# Fitting a minibinder to a lysozyme surface

A site that mixes oily side chains with charged and polar groups poses a double problem: a binder must cover the former closely while leaving the latter with water or a suitable partner. The site here belongs to a lysozyme from Hyphomicrobiales, and the binder is a 63-residue miniprotein. All structures and binding effects are computed estimates, and none has been tested by experiment.

Target sequence: MRKISTEGLALIKQWEGLRLNAYKDAIGVWTIGYGHTNTAGKPFVCEGMTITEKQAEELLRQDLRQFENAVERAVTVSLTNEQFAALVSFCYNVGTDAFCNSTLLKKLNSGEY

Starting binder sequence: SRERELARRLAKVMRRFGADHANEETALPALRDGGKRLAHYIAAFAVIGVSEERFRRALREAP

Backbone model:
Amino acid sequence: MRKISTEGLALIKQWEGLRLNAYKDAIGVWTIGYGHTNTAGKPFVCEGMTITEKQAEELLRQDLRQFENAVERAVTVSLTNEQFAALVSFCYNVGTDAFCNSTLLKKLNSGEY
Amino acid sequence: SRERELARRLAKVMRRFGADHANEETALPALRDGGKRLAHYIAAFAVIGVSEERFRRALREAP
């Protein structure tokens, strides 16, 4: 299973931002770390929850695993580490189904673009 | 709002280049993070040959 590079993870960390204490996001969802919410899985986030930076990174890696797997399974061409990170980030934002059914993916795999 | 209008335009450009399900809600975070996520989206479309210049021009010209 391909994992996002250290450099790629750092980029995702920058745009997610880090919060060590649980907070409600703009739509009222309990969030912690680098954007971890209950939708991503355990641990579930509640008021008063606190984690370390090490724990926040571990959660981010855990939360990205499904998108790393989706990109690796769906893409049939070689990707640089930067390209892989960009597609993982894209998949994370649009969702696995939207990525796998995208015209972007079809063009990438076919080389016709 | 102005931000919501920009998100709609970004989503339209993303759909044009192959992110078929992009919408205002998908695009809005990219406008709120100081351009960081936008740079990653540009990098994603670059994987299929959409240059940064082409993407940014499409964004400027979107209705």

At the start, the binder's third helix runs from target W15 and E16, across F90, to L87, L104 and L108. A binder loop, G18 to H21, lies beside target S102 and T103. Each candidate is compared with the parent, meaning the best design so far.

## The third helix and nearby loops

What does H21F+V47H do?

Prediction: The candidate comes out far behind, with no reliable binding pose. In the parent, loop residue H21 touches target A98, while V47 on the third helix nestles against target Q83, L87 and L108. A polar histidine may suit those leucines poorly, but either substitution could be responsible.

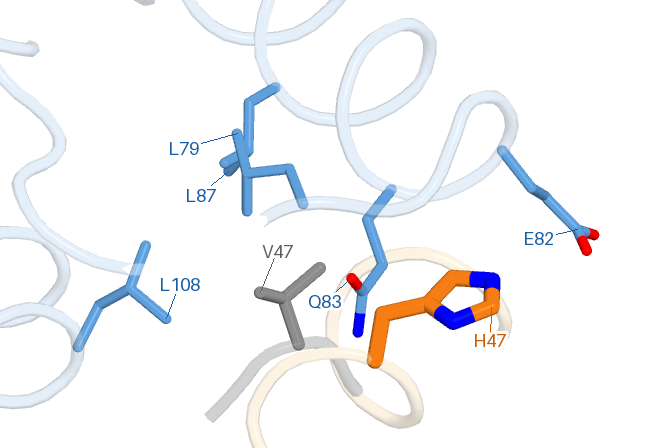
V47H near target Q83, L87 and L108, with the old side chain gray, the new one orange and target residues blue. Throughout, dashed lines are the polar contacts of just the one model drawn; only those that persist from model to model count as bonds in the text.

How does G49W fare?

Prediction: It falls far behind the parent. Binder G49, just past the third helix, only grazes target Y113, and with tryptophan there the binder cannot be placed with confidence. The loop may lack room for the ring or need a backbone shape that glycine adopts easily.

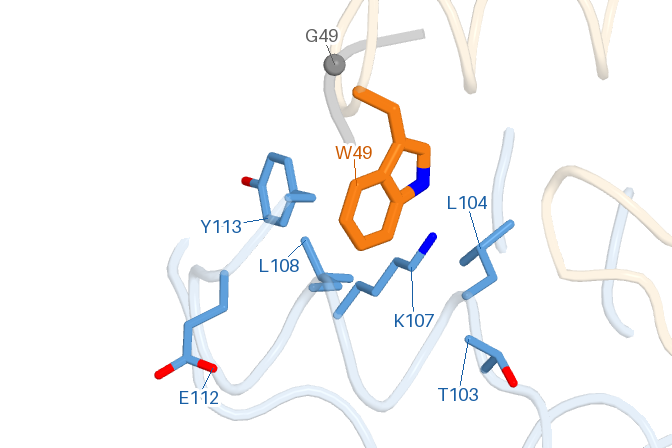
G49W laid onto the parent's pose, near target K107, L108 and Y113.

Where does H21D+A44F land?

Prediction: Far behind, and without a dependable pose. Binder A44 fits against target A86 and F90 in the parent, so phenylalanine may crowd the helix off the surface. Aspartate also brings a charge to the position facing target A98, and this pair cannot separate the effects.

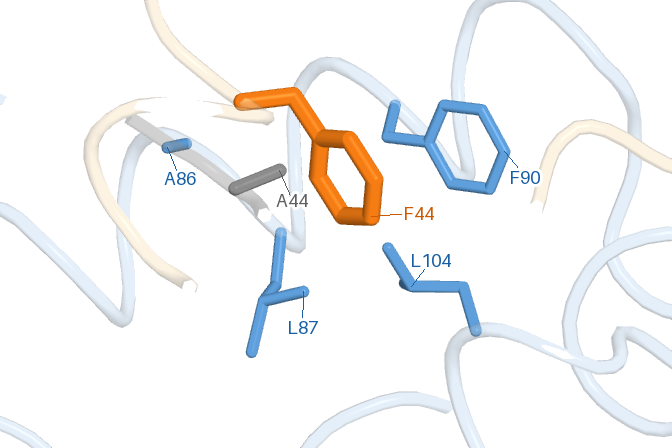
A44F with target A86, L87, F90 and L104.

What follows from H40R?

Prediction: This candidate comes out ahead and becomes the parent. On the third helix, H40 rests against target L11 and W15. Arginine gives up L11, keeps W15, forms a salt bridge with target E16 and hydrogen-bonds to target N93. Its reach and positive charge plausibly suit this polar edge.

Nearby, binder R37 trades its salt bridge with target E16 for a hydrogen bond to that residue's backbone. Binder A43 gains contact with target W15 as binder K36 loses it.

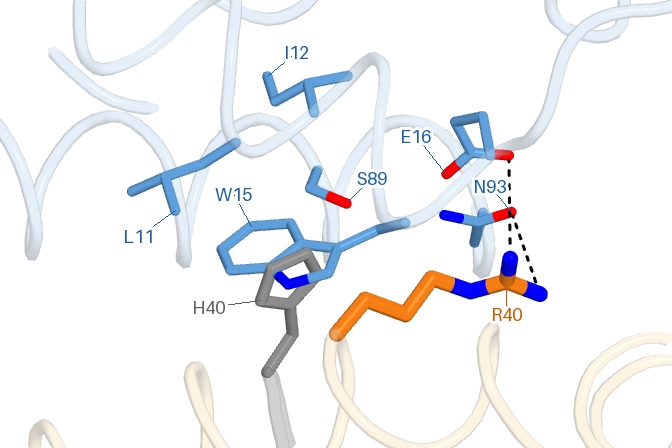
H40R among target L11, W15, E16 and N93.

How does A43F compare?

Prediction: It trails by a wide margin. Binder A43 lies against target W15, but phenylalanine yields no trustworthy complex. Aromatic rings can pack well together, yet this gap may be too narrow for another one.

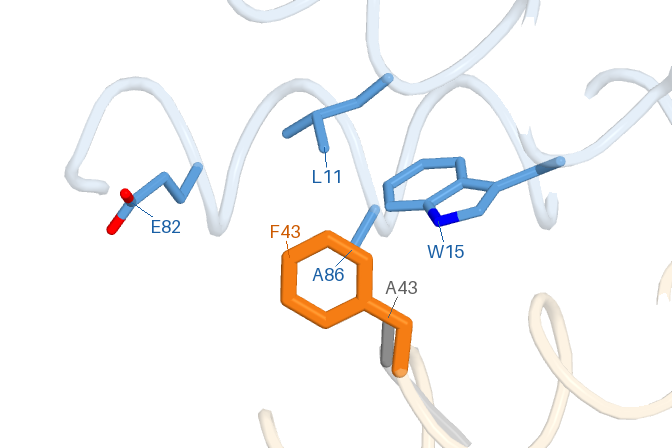
A43F beside target L11, W15 and A86.

What happens with R40H+F45I?

Prediction: The pair ends far behind, its pose uncertain. It removes the arginine that engages target E16 and N93, and replaces the third-helix ring beside target L104 with a shorter, branched side chain. Because the starting binder docks with H40, F45I probably shares the blame.

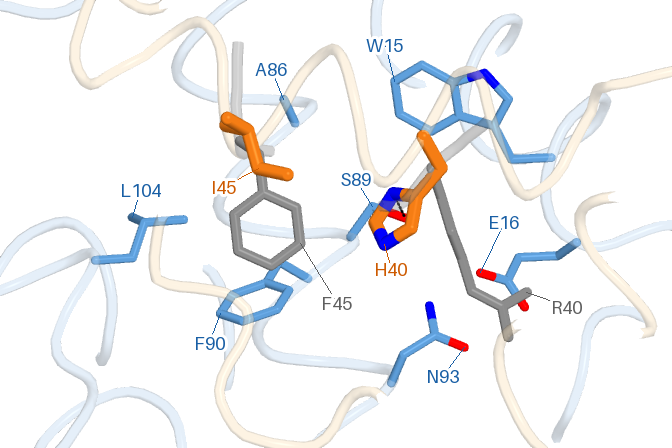
R40H+F45I with target W15, E16, F90, N93 and L104.

## The glycine loop and the polar edge

What is the effect of G18L?

Prediction: The candidate drops far behind. The backbone of binder G18 hydrogen-bonds to the backbone of target T103 and L104, and with leucine no convincing pose emerges. Having no side chain likely lets the loop bend and approach closely enough for this pairing.

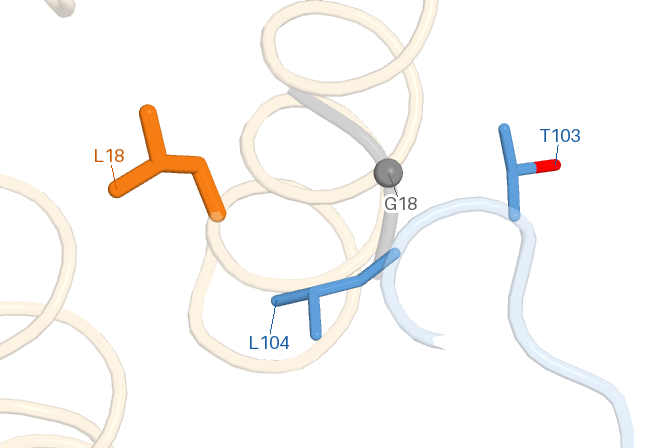
G18L laid onto the parent's pose, beside target T103 and L104.

How does M14F+R40K turn out?

Prediction: It moves ahead, and both substitutions pass into the parent. Binder K40 retains the contact with target W15 and the salt bridge to E16, but lets go of N93. Position 14, on the binder's first helix, has no lasting target contact before or after.

Elsewhere, binder H21 gains target V94, while binder R37 loses its hydrogen bond to target E16 and binder Y41 leaves target N93. These shifts do not clearly explain the gain or assign it to either substitution.

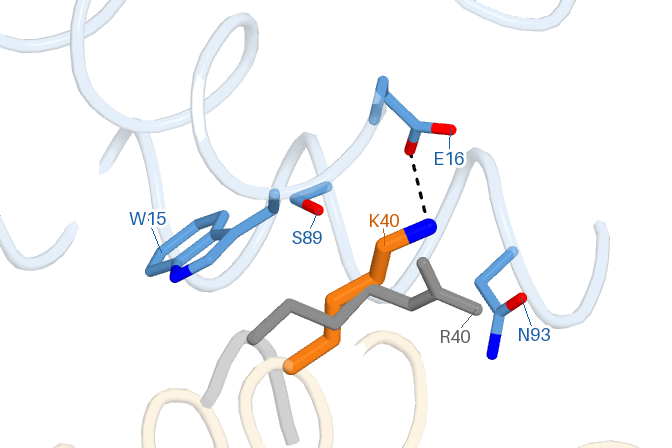
R40K with target W15, E16, S89 and N93.

What comes of F14L+K40R?

Prediction: The result is about level, so the parent stays. Binder L14, like F14, makes no persistent target contact. R40 adds target N93 to the W15 contact and E16 salt bridge, features that either long, positive side chain can supply.

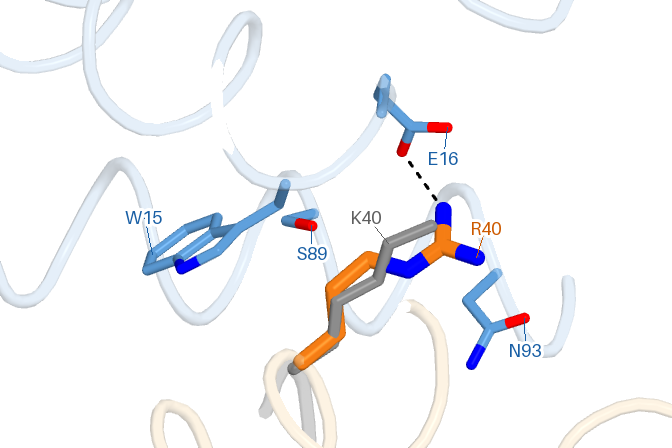
K40R near target W15, E16 and N93.

Where does G18T+A19Y stand?

Prediction: It lands far behind, with no well-defined pose. Threonine puts a branched side chain where the binder's backbone pairs with target T103 and L104, and tyrosine enlarges an alanine that touches target F90. Losing glycine may be enough, as G18L suggests, though crowding by tyrosine could contribute.

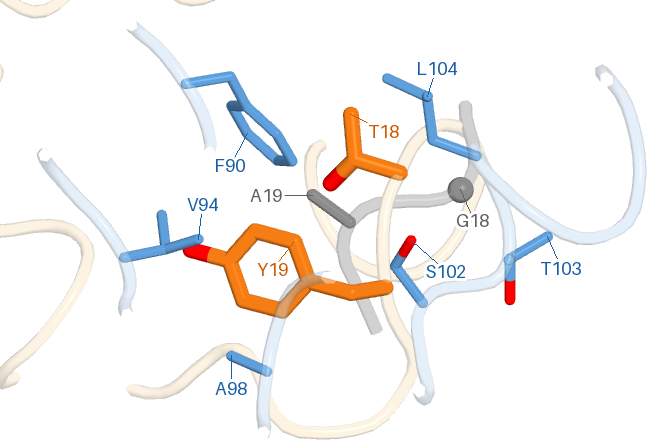
G18T+A19Y with target F90, V94, T103 and L104.

## The hydrophobic center

What does A44F do alone?

Prediction: It comes out far behind. The new ring touches target A86 as well as F90, but binder G18 loses its backbone hydrogen bond to target T103, and binder Y41 comes off target F90. The extra bulk seems to act as a wedge, gaining local contact at its neighbors' expense.

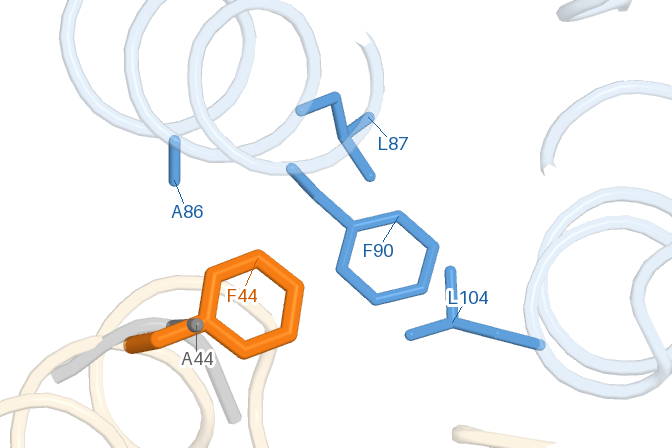
A44F near target A86 and F90, with the parent laid onto the new pose.

And A44L?

Prediction: Leucine also falls behind, though less severely. It reaches target L87 and L104 besides F90, while binder K40 gains a hydrogen bond to target N93 and binder I48 meets target K107. Yet binder Y41 again loses target F90. Alanine probably lets the helix seat in a way that the added contacts cannot replace.

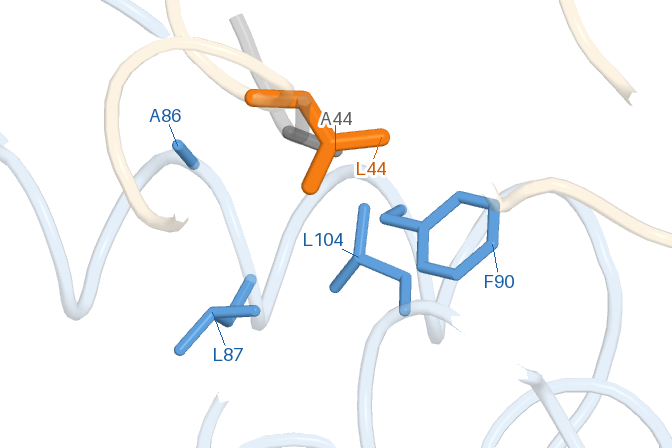
A44L among target L87, F90 and L104.

How does F45M perform?

Prediction: This candidate finishes far behind. Binder F45 presses against target L104, which methionine merely brushes. Both side chains are hydrophobic, so the breadth and rigidity of the ring appear to matter.

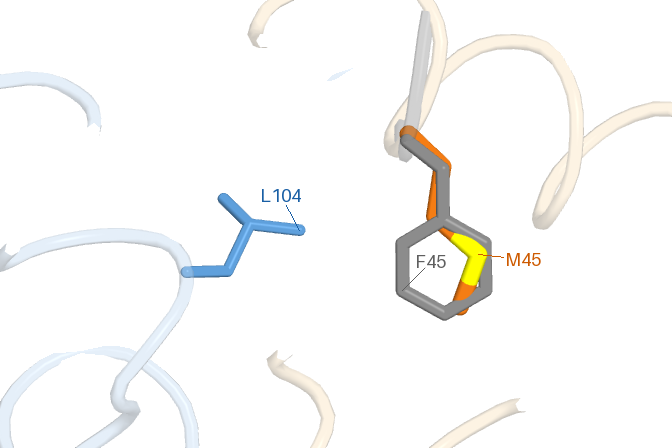
F45M beside target L104.

## The flanks of the interface

What results from K40R+I48V?

Prediction: The candidate is roughly even with the parent and is not kept. Binder R40 adds target S89 and N93 to its neighbors. At the end of the third helix, V48 touches target L104, L108 and Y113 just as isoleucine does, suggesting that a slightly smaller hydrophobic residue can cover this patch.

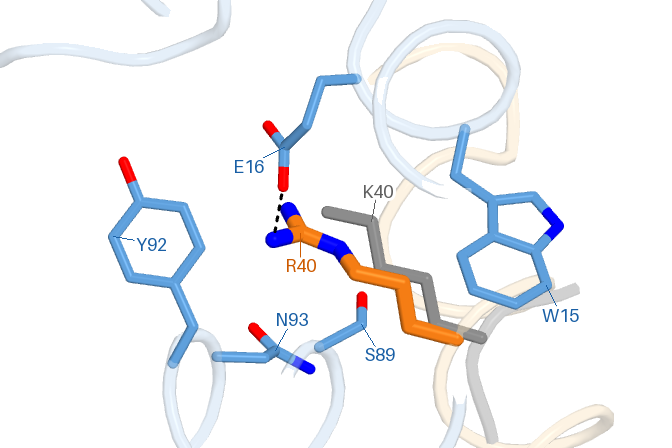
K40R with target W15, E16, S89, Y92 and N93.

What about K40R by itself?

Prediction: It comes out level, and lysine stays. Arginine keeps target W15 and the E16 salt bridge, and its additional contacts with target S89 and N93 bring no evident benefit. By inference, the earlier gain from M14F+R40K owes more to position 14, perhaps through packing within the binder.

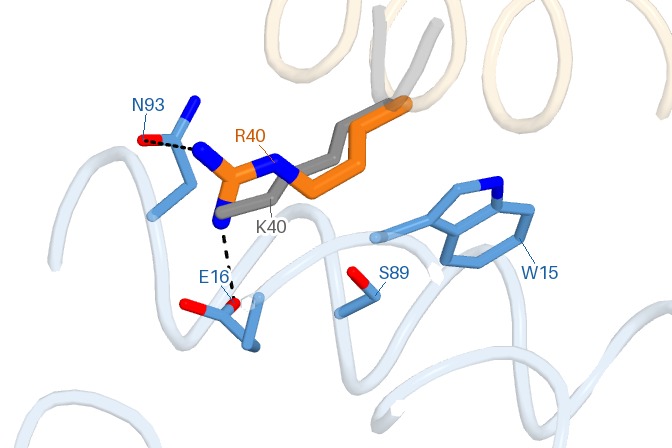
K40R beside target W15, E16, S89 and N93.

How does F17Y fare?

Prediction: Tyrosine puts the candidate behind. Either ring at this first-helix position only skims target L104, and binder K40 gains packing against target E16. The contacts do not explain the loss, though the added hydroxyl might be costly in nonpolar surroundings.

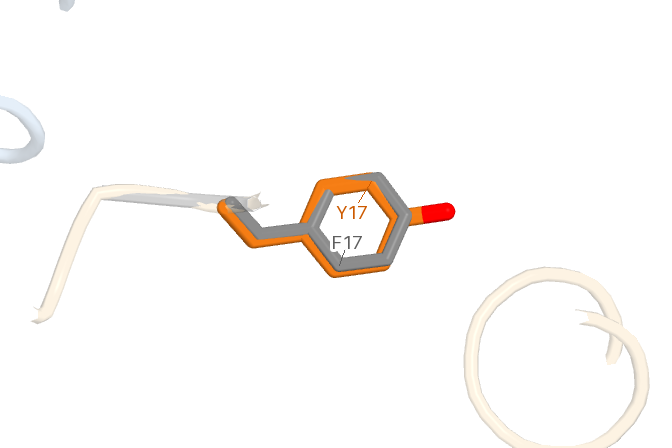
F17Y, with no target residue close enough to be drawn.

Where does R37L+A43Q land?

Prediction: About even, leaving the parent unchanged. Binder L37 settles against target N93, which arginine scarcely reaches, and Q43 maintains alanine's contact with target W15. Flexible glutamine may fit where phenylalanine does not, although the two substitutions could also offset each other.

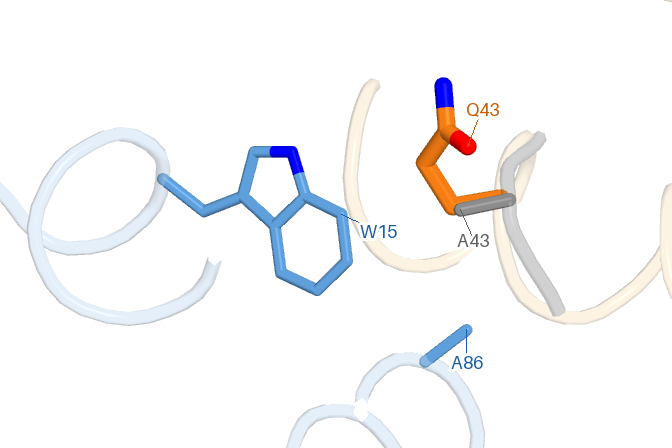
A43Q with target W15 and A86.

What does R37I do?

Prediction: It comes out ahead and becomes the parent. Both side chains at this third-helix position only graze target N93, so direct contacts offer no explanation. Removing a positive charge near binder K36 and K40 might ease repulsion, but R37L+A43Q removes it too without a gain, and the cause remains open.

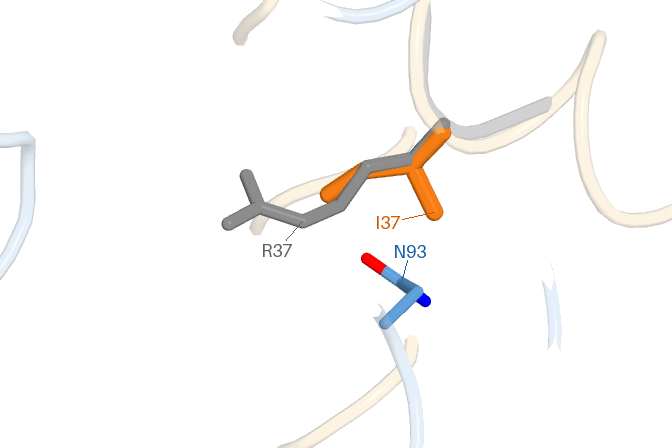
R37I beside target N93.

## What the target wants from a binder

The best design carries M14F+R37I+H40K. It comes out far ahead of the start in the prediction, with a confidently modeled interface.

Final binder sequence: SRERELARRLAKVFRRFGADHANEETALPALRDGGKILAKYIAAFAVIGVSEERFRRALREAP

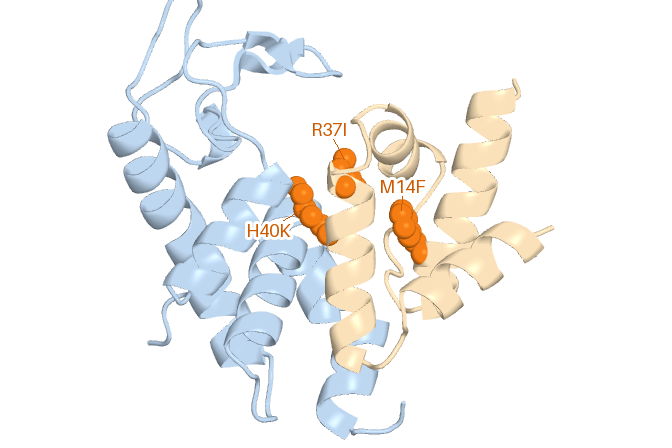
The whole final complex, with the target pale blue, the binder pale orange and side chains that differ from the start as orange spheres.

The predictions favor a closely seated helix with a hydrophobic face. On the binder, small A44 and aromatic Y41 meet target F90, the F45 ring covers target L104, and branched V47 and I48 lie around target L108. At the polar edge, binder position 40 does best with lysine or arginine, which can lie along target W15 and pair with E16.

In the binder's loop, the models favor G18 for backbone pairing with target T103 and L104. Alongside it, D20 hydrogen-bonds to target T103 and H21 touches target V94 and A98. Binder D20, H21, Y41, V47 and I48 are never varied alone, so their requirements are less certain. The preferred design also has F14 and I37, despite their having little or no target contact.

The substitutions to avoid, on these predictions, are replacing binder G18, putting bulky hydrophobic residues at 44 or large rings at 43 and 49, removing the ring at 45, and adding a hydroxyl at 17. Preserving the close fit appears to matter more here than touching additional target residues.